Biochemist: The target is acyl carrier protein from Pseudomonadota.

Its sequence is: METLNSVKAILGTTLHLGDRIESLTPDSQLLGAIPELDSMAVVSLITSLEEHYGFAIDDDEISADTFATLGSLVDFVDRKLAS

The starting nanobody is: EVQLVESGGGLVQAGGSLRLFCAASGFTFSRRNMAWLRQAPGKRREWVATITRGGDTDYADSVKDRFTISRDNAKNTVSLQMNSLKPEDTAIYFCARYVSIFDPRNVDGYYYWGQGTQVTVSS

Computed backbone of the complex, before any changes:
């Protein structure tokens, strides 16, 4: 829950979604469904996650599946925090 | 600030060789996947080669077996050895970073570019 809320906040800020962020759920599709989430936004999001949580993300440990849904992104963050 | 600075370009005769260098700064280079792209006069940017953070490489068919991409994480550099150069290789060559969620052959997935270095191959 805490991870979900934090990731939603980072997404909303990074993509400038405003009130639209409130409607996102773990099943909500991200990559391909939110036009603001382009290649530049993905890099910004990675940077913001690294800064917020204090971990490092390698370019090859993420994939399209990582950004498929809000839930998959939250799961990735939880795995980074557990390591 | 993120910077990619390409060098090593020049004029060379067909059949010759050049080695391009890319100096990277402003990010954690050893964690990043890197690439070379090129743009010939009047043409769209095209992918040339990629190298992952772990050292796995891939090449466009047009340069395979003639070009070799390599990296030096201690010096924060990516290199492109270009052998058996052809006039068709004439282009501005750009160093770039990619993220694995995008097809490395799709130039729209690249977002950090240097100023480029000109390679001119005379016949």

Structural biologist: Every structure and effect on binding here is computed rather than measured.

Biochemist: Numbering sequentially along each chain, are R53→I and S100→P in the binder worth making?

Structural biologist: Probably, yes; a gain in binding is predicted. The starting nanobody has no reliable placement on the target, but this mutant does. I53 in CDR2 rests against target D58 and D60, and P100 in CDR3 against target D59 and I62. Proline may steady the loop, though either edit could be responsible. Both enter the parent sequence.

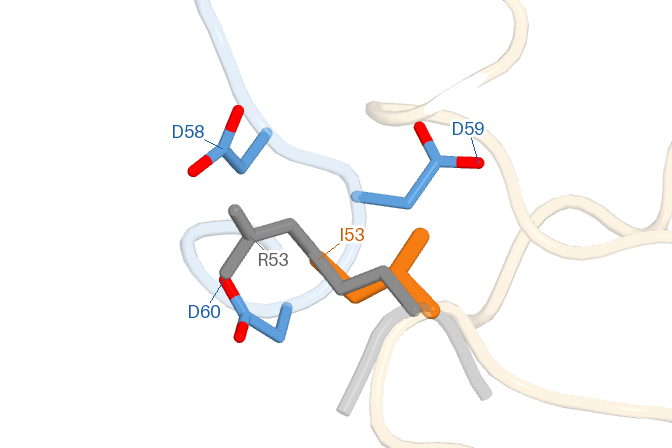
R53→I near target D58, D59 and D60, with the old side chain gray, the new one orange and target residues blue. Each close-up shows one of several predicted models, with close polar atoms joined by dashes; the discussion ignores those that don't recur across predictions.

Biochemist: Should a mutant with R32→K and P100→Q bind worse than the parent sequence?

Structural biologist: Yes, it is predicted to, so neither edit stays. Binder R32 in CDR1 forms salt bridges with target E50 and D59 and a hydrogen bond to the target's I57 backbone. The mutant cannot be placed with confidence. Lysine keeps the charge but may not span those partners as arginine's broad tip does, while glutamine gives up proline's rigidity.

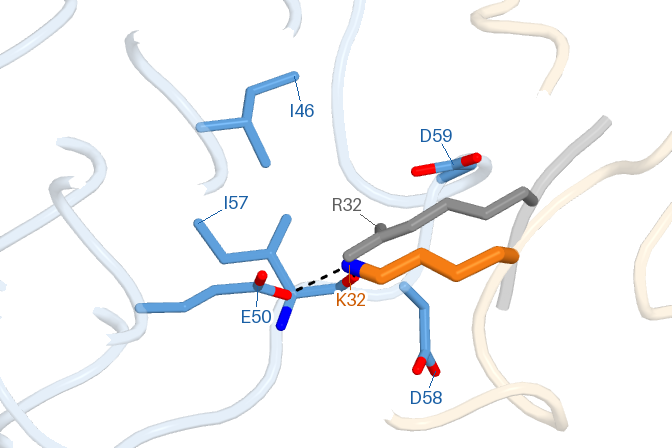
R32→K near target E50, I57 and D59.

Biochemist: What happens with I101→W and Y110→F?

Structural biologist: Predicted binding weakens, and both are dropped. Binder I101 nestles among target L31, V42, S63, A64 and F67, whereas binder Y110 only grazes target S39. No dependable pose emerges for the mutant. Tryptophan may be too bulky for that largely hydrophobic pocket, but this pair cannot establish it.

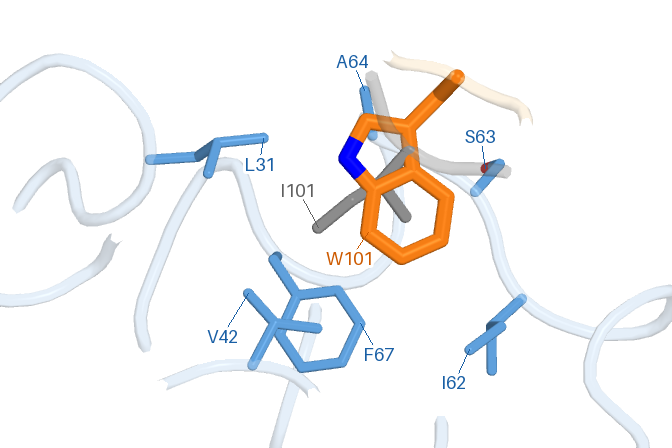
I101→W among target L31, V42, A64 and F67.

Biochemist: In which direction does I101→N push binding?

Structural biologist: Downward, by prediction, so isoleucine stays. With asparagine, the binder has no convincing position on the target. The two side chains are similar in size, which suggests that the trouble is burying a polar amide beside target L31, V42 and F67.

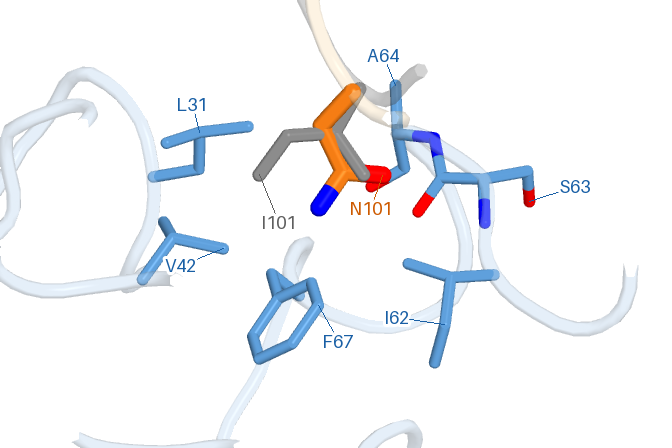
I101→N among target L31, V42, A64 and F67.

Biochemist: Tell me whether F102→W affects binding.

Structural biologist: It seems to: modelled binding improves, and W102 joins the parent sequence. In CDR3, phenylalanine lies against target L31, S39 and V42. Tryptophan keeps only S39 in this model, and binder Y111 loses its own contact with that serine. These contacts do not explain the gain.

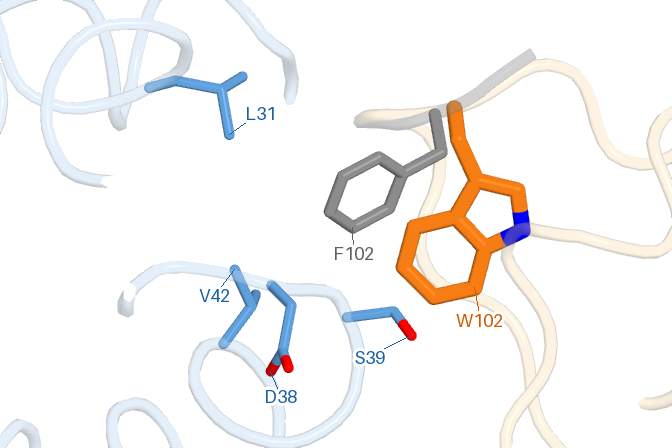
F102→W near target L31, D38, S39 and V42.

Biochemist: How about R31→Q with I101→N? Worth it?

Structural biologist: Probably not; binding is predicted to fall sharply, so neither is kept. Binder R31 in CDR1 leans on target A56, makes a salt bridge with target D58 and shares a backbone hydrogen bond with target D59. The mutant's placement is uncertain. I101→N is already unfavorable alone, and removing a positive charge beside these acids may add to the cost.

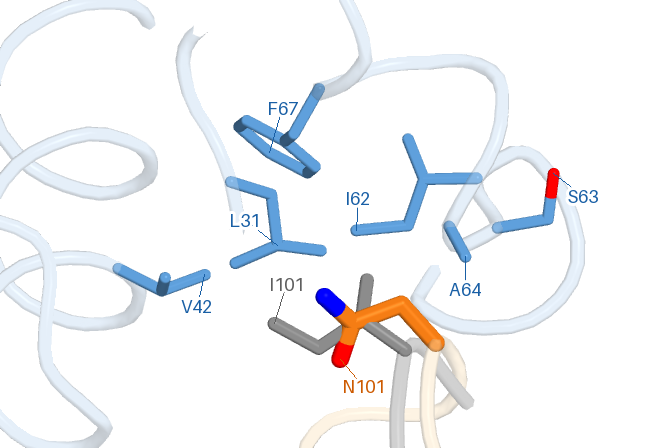
I101→N beside target L31, V42, I62 and F67.

Biochemist: Would you expect T52→S with Y111→P to bind worse than the parent sequence?

Structural biologist: No, it is expected to bind far better, and both edits carry forward. In CDR3, Y111 contacts target M40, while proline fits against S39, M40 and V43 on that target helix. In CDR2, T52 has no consistent partner, and serine just brushes target D60. The compact ring's wider contact is a plausible cause, but the edits are not separated here.

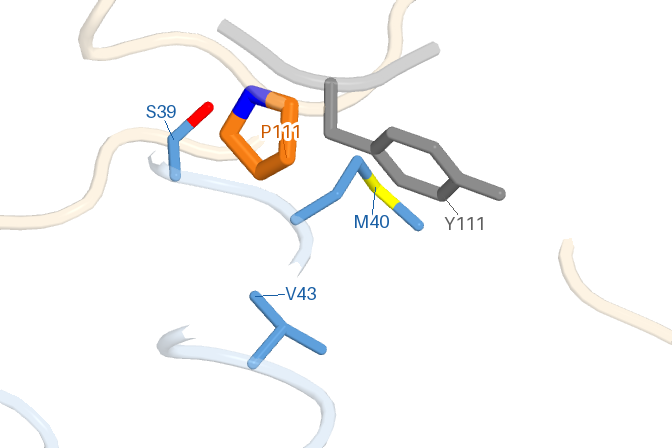
Y111→P near target S39, M40 and V43.

Biochemist: What happens to binding with G109→N?

Structural biologist: Nothing really; the prediction is roughly unchanged, and glycine stays. Either residue at this CDR3 position only skims target S39. The backbone hydrogen bond between binder D108 and that serine disappears, which suggests it is dispensable.

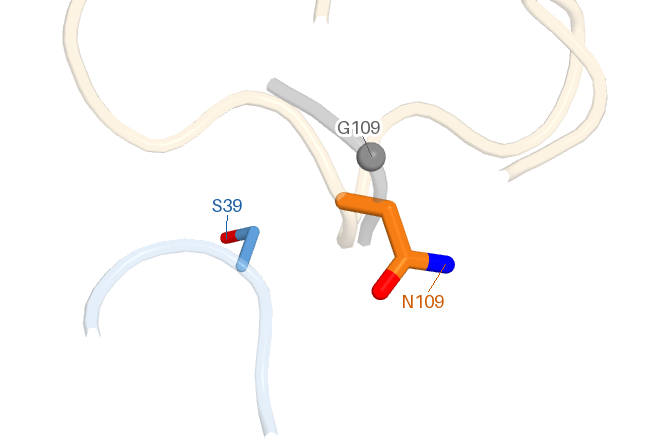
G109→N near target S39.

Biochemist: Which way do N33→H and V99→Y push binding?

Structural biologist: Steeply downward in the prediction, so both are discarded. In CDR1, histidine retains asparagine's packing and backbone hydrogen bond with target D59 and adds contact with D60. In CDR3, V99 lightly touches target S39, V42 and V43, whereas tyrosine presses on target V42, V43, I46, D59 and I62. Binder Y112 also gains contact with target M40 and V43. However, binder R97 loses its salt bridge to target D59, and binder I101 loses target V42. The added bulk may displace more valuable interactions.

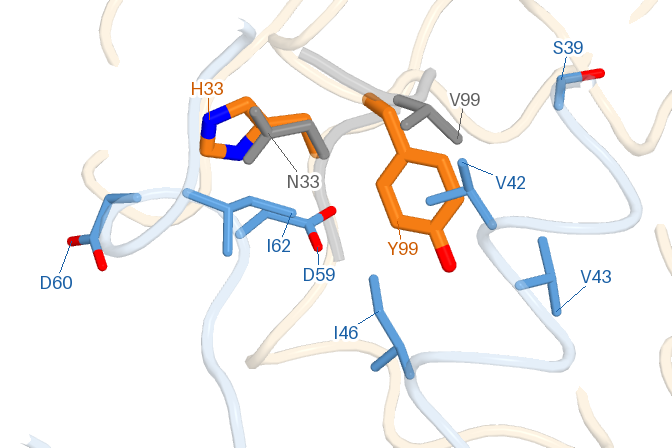
V99→Y and N33→H near target V42, V43, I46, D59, D60 and I62.

Biochemist: Tell me whether I53→S with G109→N affects binding.

Structural biologist: It doesn't appear to in the prediction, and the parent sequence stands. Serine replaces isoleucine's packing against target D58 and D60 with hydrogen bonds, and binder G54 gains a backbone hydrogen bond to D60. Meanwhile, binder R31 loses its salt bridge to target D58. Residue 109 of the binder still grazes target S39, and its neighbor D108 again loses its bond there. The gains and losses may cancel.

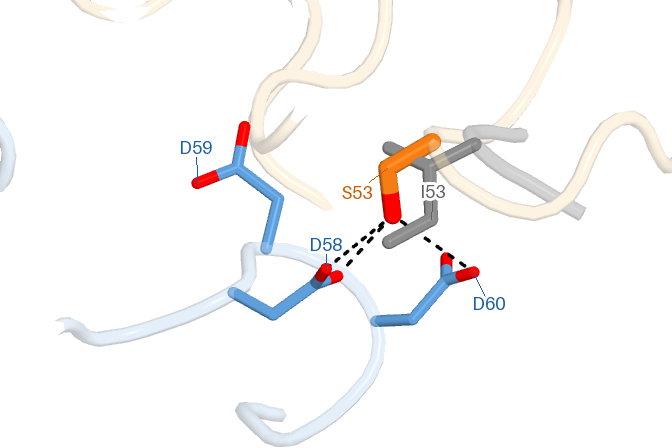
I53→S near target D58, D59 and D60.

Biochemist: Is R31→N with R97→F worth making?

Structural biologist: Probably not; a large drop in binding is predicted, so both arginines stay. Binder N31 keeps contact with target D58 and the backbone bond to D59, but loses the salt bridge and the contact with target A56. In CDR3, F97 trades a salt bridge with target D59 for a glancing touch on target V43. Although binder V99 now settles against target V42, losing two charge pairs probably outweighs that.

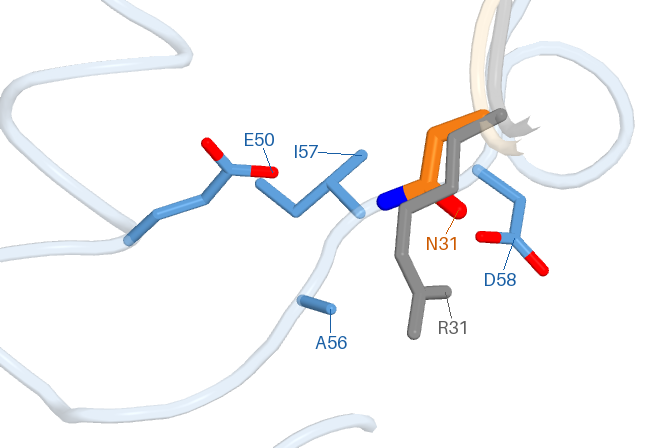
R31→N near target A56, I57 and D58.

Biochemist: Should R32→Y with P100→D bind worse than the parent sequence?

Structural biologist: Yes, far worse by prediction, and neither is adopted. The mutant finds no trustworthy pose. Tyrosine cannot reproduce the salt bridges from binder R32 to target E50 and D59, and aspartate brings a negative charge where proline meets target D59 and I62. Both changes plausibly suit this acidic surface poorly.

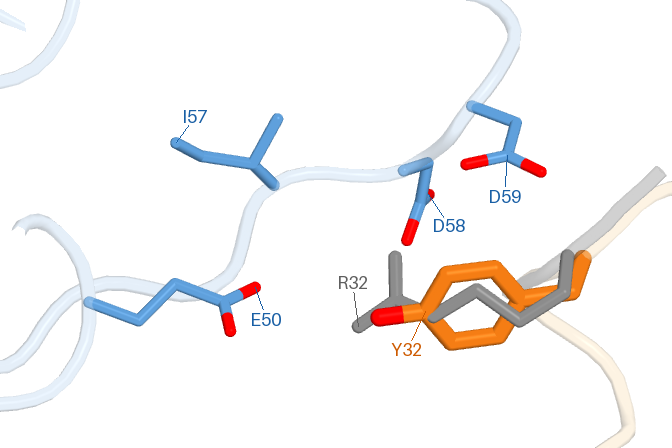
R32→Y near target E50, I57, D58 and D59.

Biochemist: What happens if we go with P100→F?

Structural biologist: Computed binding gets weaker, so proline remains. It sits against target D59 and I62, while phenylalanine makes no lasting contact. Hydrophobicity alone seems insufficient here; proline's small size or its restraint on the backbone may be what counts.

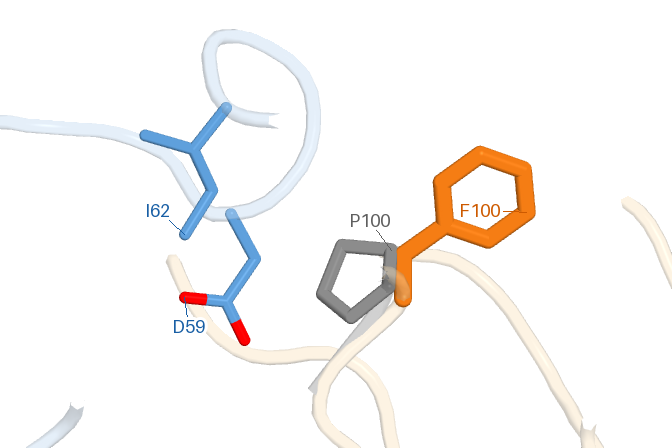
P100→F near target D59 and I62.

Biochemist: In which direction does Y110→F alone push binding?

Structural biologist: Nowhere; predicted binding stays put, and tyrosine is retained. Both rings merely brush target S39, and a new hydrogen bond from binder N33 to target D60 brings no evident benefit. The hydroxyl looks unimportant, which points to I101→W as the likelier problem in the earlier pairing, although the parent sequence has since changed.

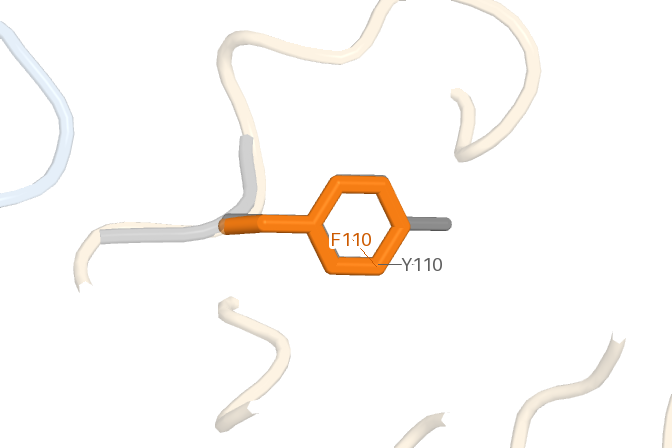
Y110→F, with no target residue close enough to be drawn.

Biochemist: Tell me whether V99→Y with G109→A affects binding.

Structural biologist: It seems to: modelled binding weakens greatly, and both are left out. Alanine, like glycine, hardly meets target S39. Tyrosine again reaches target V42, V43, D59 and I62, and this time binder P100 loses target I62. Both mutants containing Y99 lose a neighbor's contact, so crowding is a reasonable inference, though neither isolates that edit.

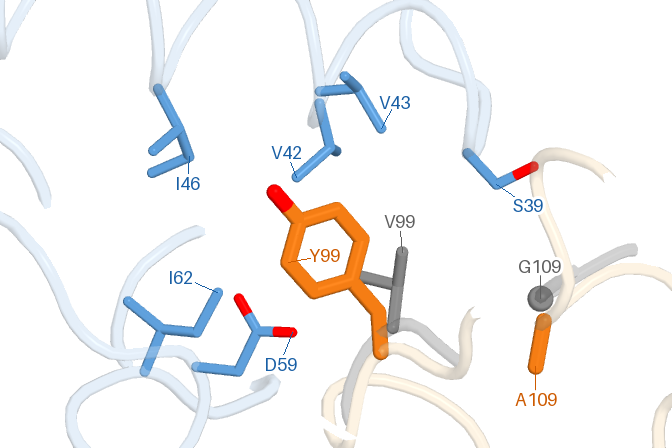
V99→Y and G109→A near target S39, V42, V43, D59 and I62.

Biochemist: What about G54→R? Worth it?

Structural biologist: Not for binding; no change is expected, so glycine stays. A faint contact from this CDR2 position to target D60 becomes a salt bridge. The cost of shedding water and ordering a long side chain may offset the attraction.

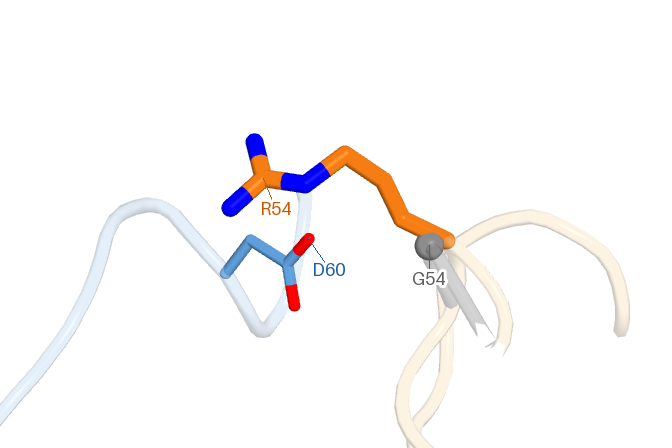
G54→R near target D60.

Biochemist: Should P111→G bind worse than the parent sequence?

Structural biologist: Yes, it is predicted to bind far worse, and proline is kept. Glycine loses target V43 and only skims target S39 and M40. New hydrogen bonds, from binder N33 to target D60 and from binder Y110 to target S39, do not compensate. This single edit supports a role for proline's ring, through packing, rigidity or both.

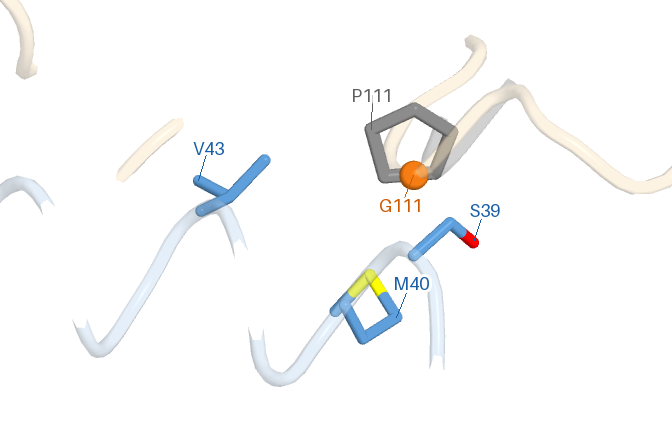
P111→G near target S39, M40 and V43.

Biochemist: Which design comes out best overall?

Structural biologist: The one carrying T52→S, R53→I, S100→P, F102→W and Y111→P. It is predicted to bind far better than the start, with moderate confidence in its interface.

Its sequence is: EVQLVESGGGLVQAGGSLRLFCAASGFTFSRRNMAWLRQAPGKRREWVATISIGGDTDYADSVKDRFTISRDNAKNTVSLQMNSLKPEDTAIYFCARYVPIWDPRNVDGYPYWGQGTQVTVSS

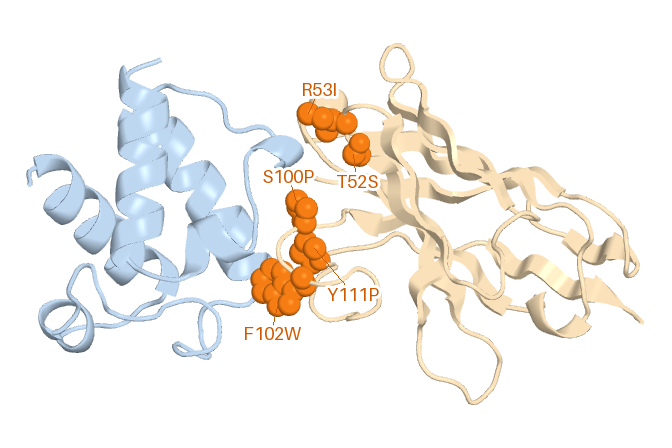
The final complex, with the target pale blue, the binder pale orange and side chains that differ from the start as orange spheres.

Biochemist: So what does this target want from a binder?

Structural biologist: The predictions favor arginines at binder positions 31, 32 and 97, paired with the target's acidic E50, D58 and D59, with binder N33 adding a backbone hydrogen bond. They also favor closely fitted nonpolar side chains in CDR3: isoleucine at 101 among target L31, V42 and F67, proline at 100 against target I62, and proline at 111 against target M40 and V43. Tryptophan is preferred at binder 102, where the final model has it against target L31, D38, S39 and V42.

Binder positions 53, 54, 109 and 110 look more tolerant, and extra hydrogen bonds or a salt bridge there bring no predicted gain. The predictions argue against a polar residue at binder 101 and against replacing either proline. Less directly, from paired edits, they also discourage giving up those three arginines, adding negative charge beside target D59, or putting bulky aromatics at binder 99 or 101.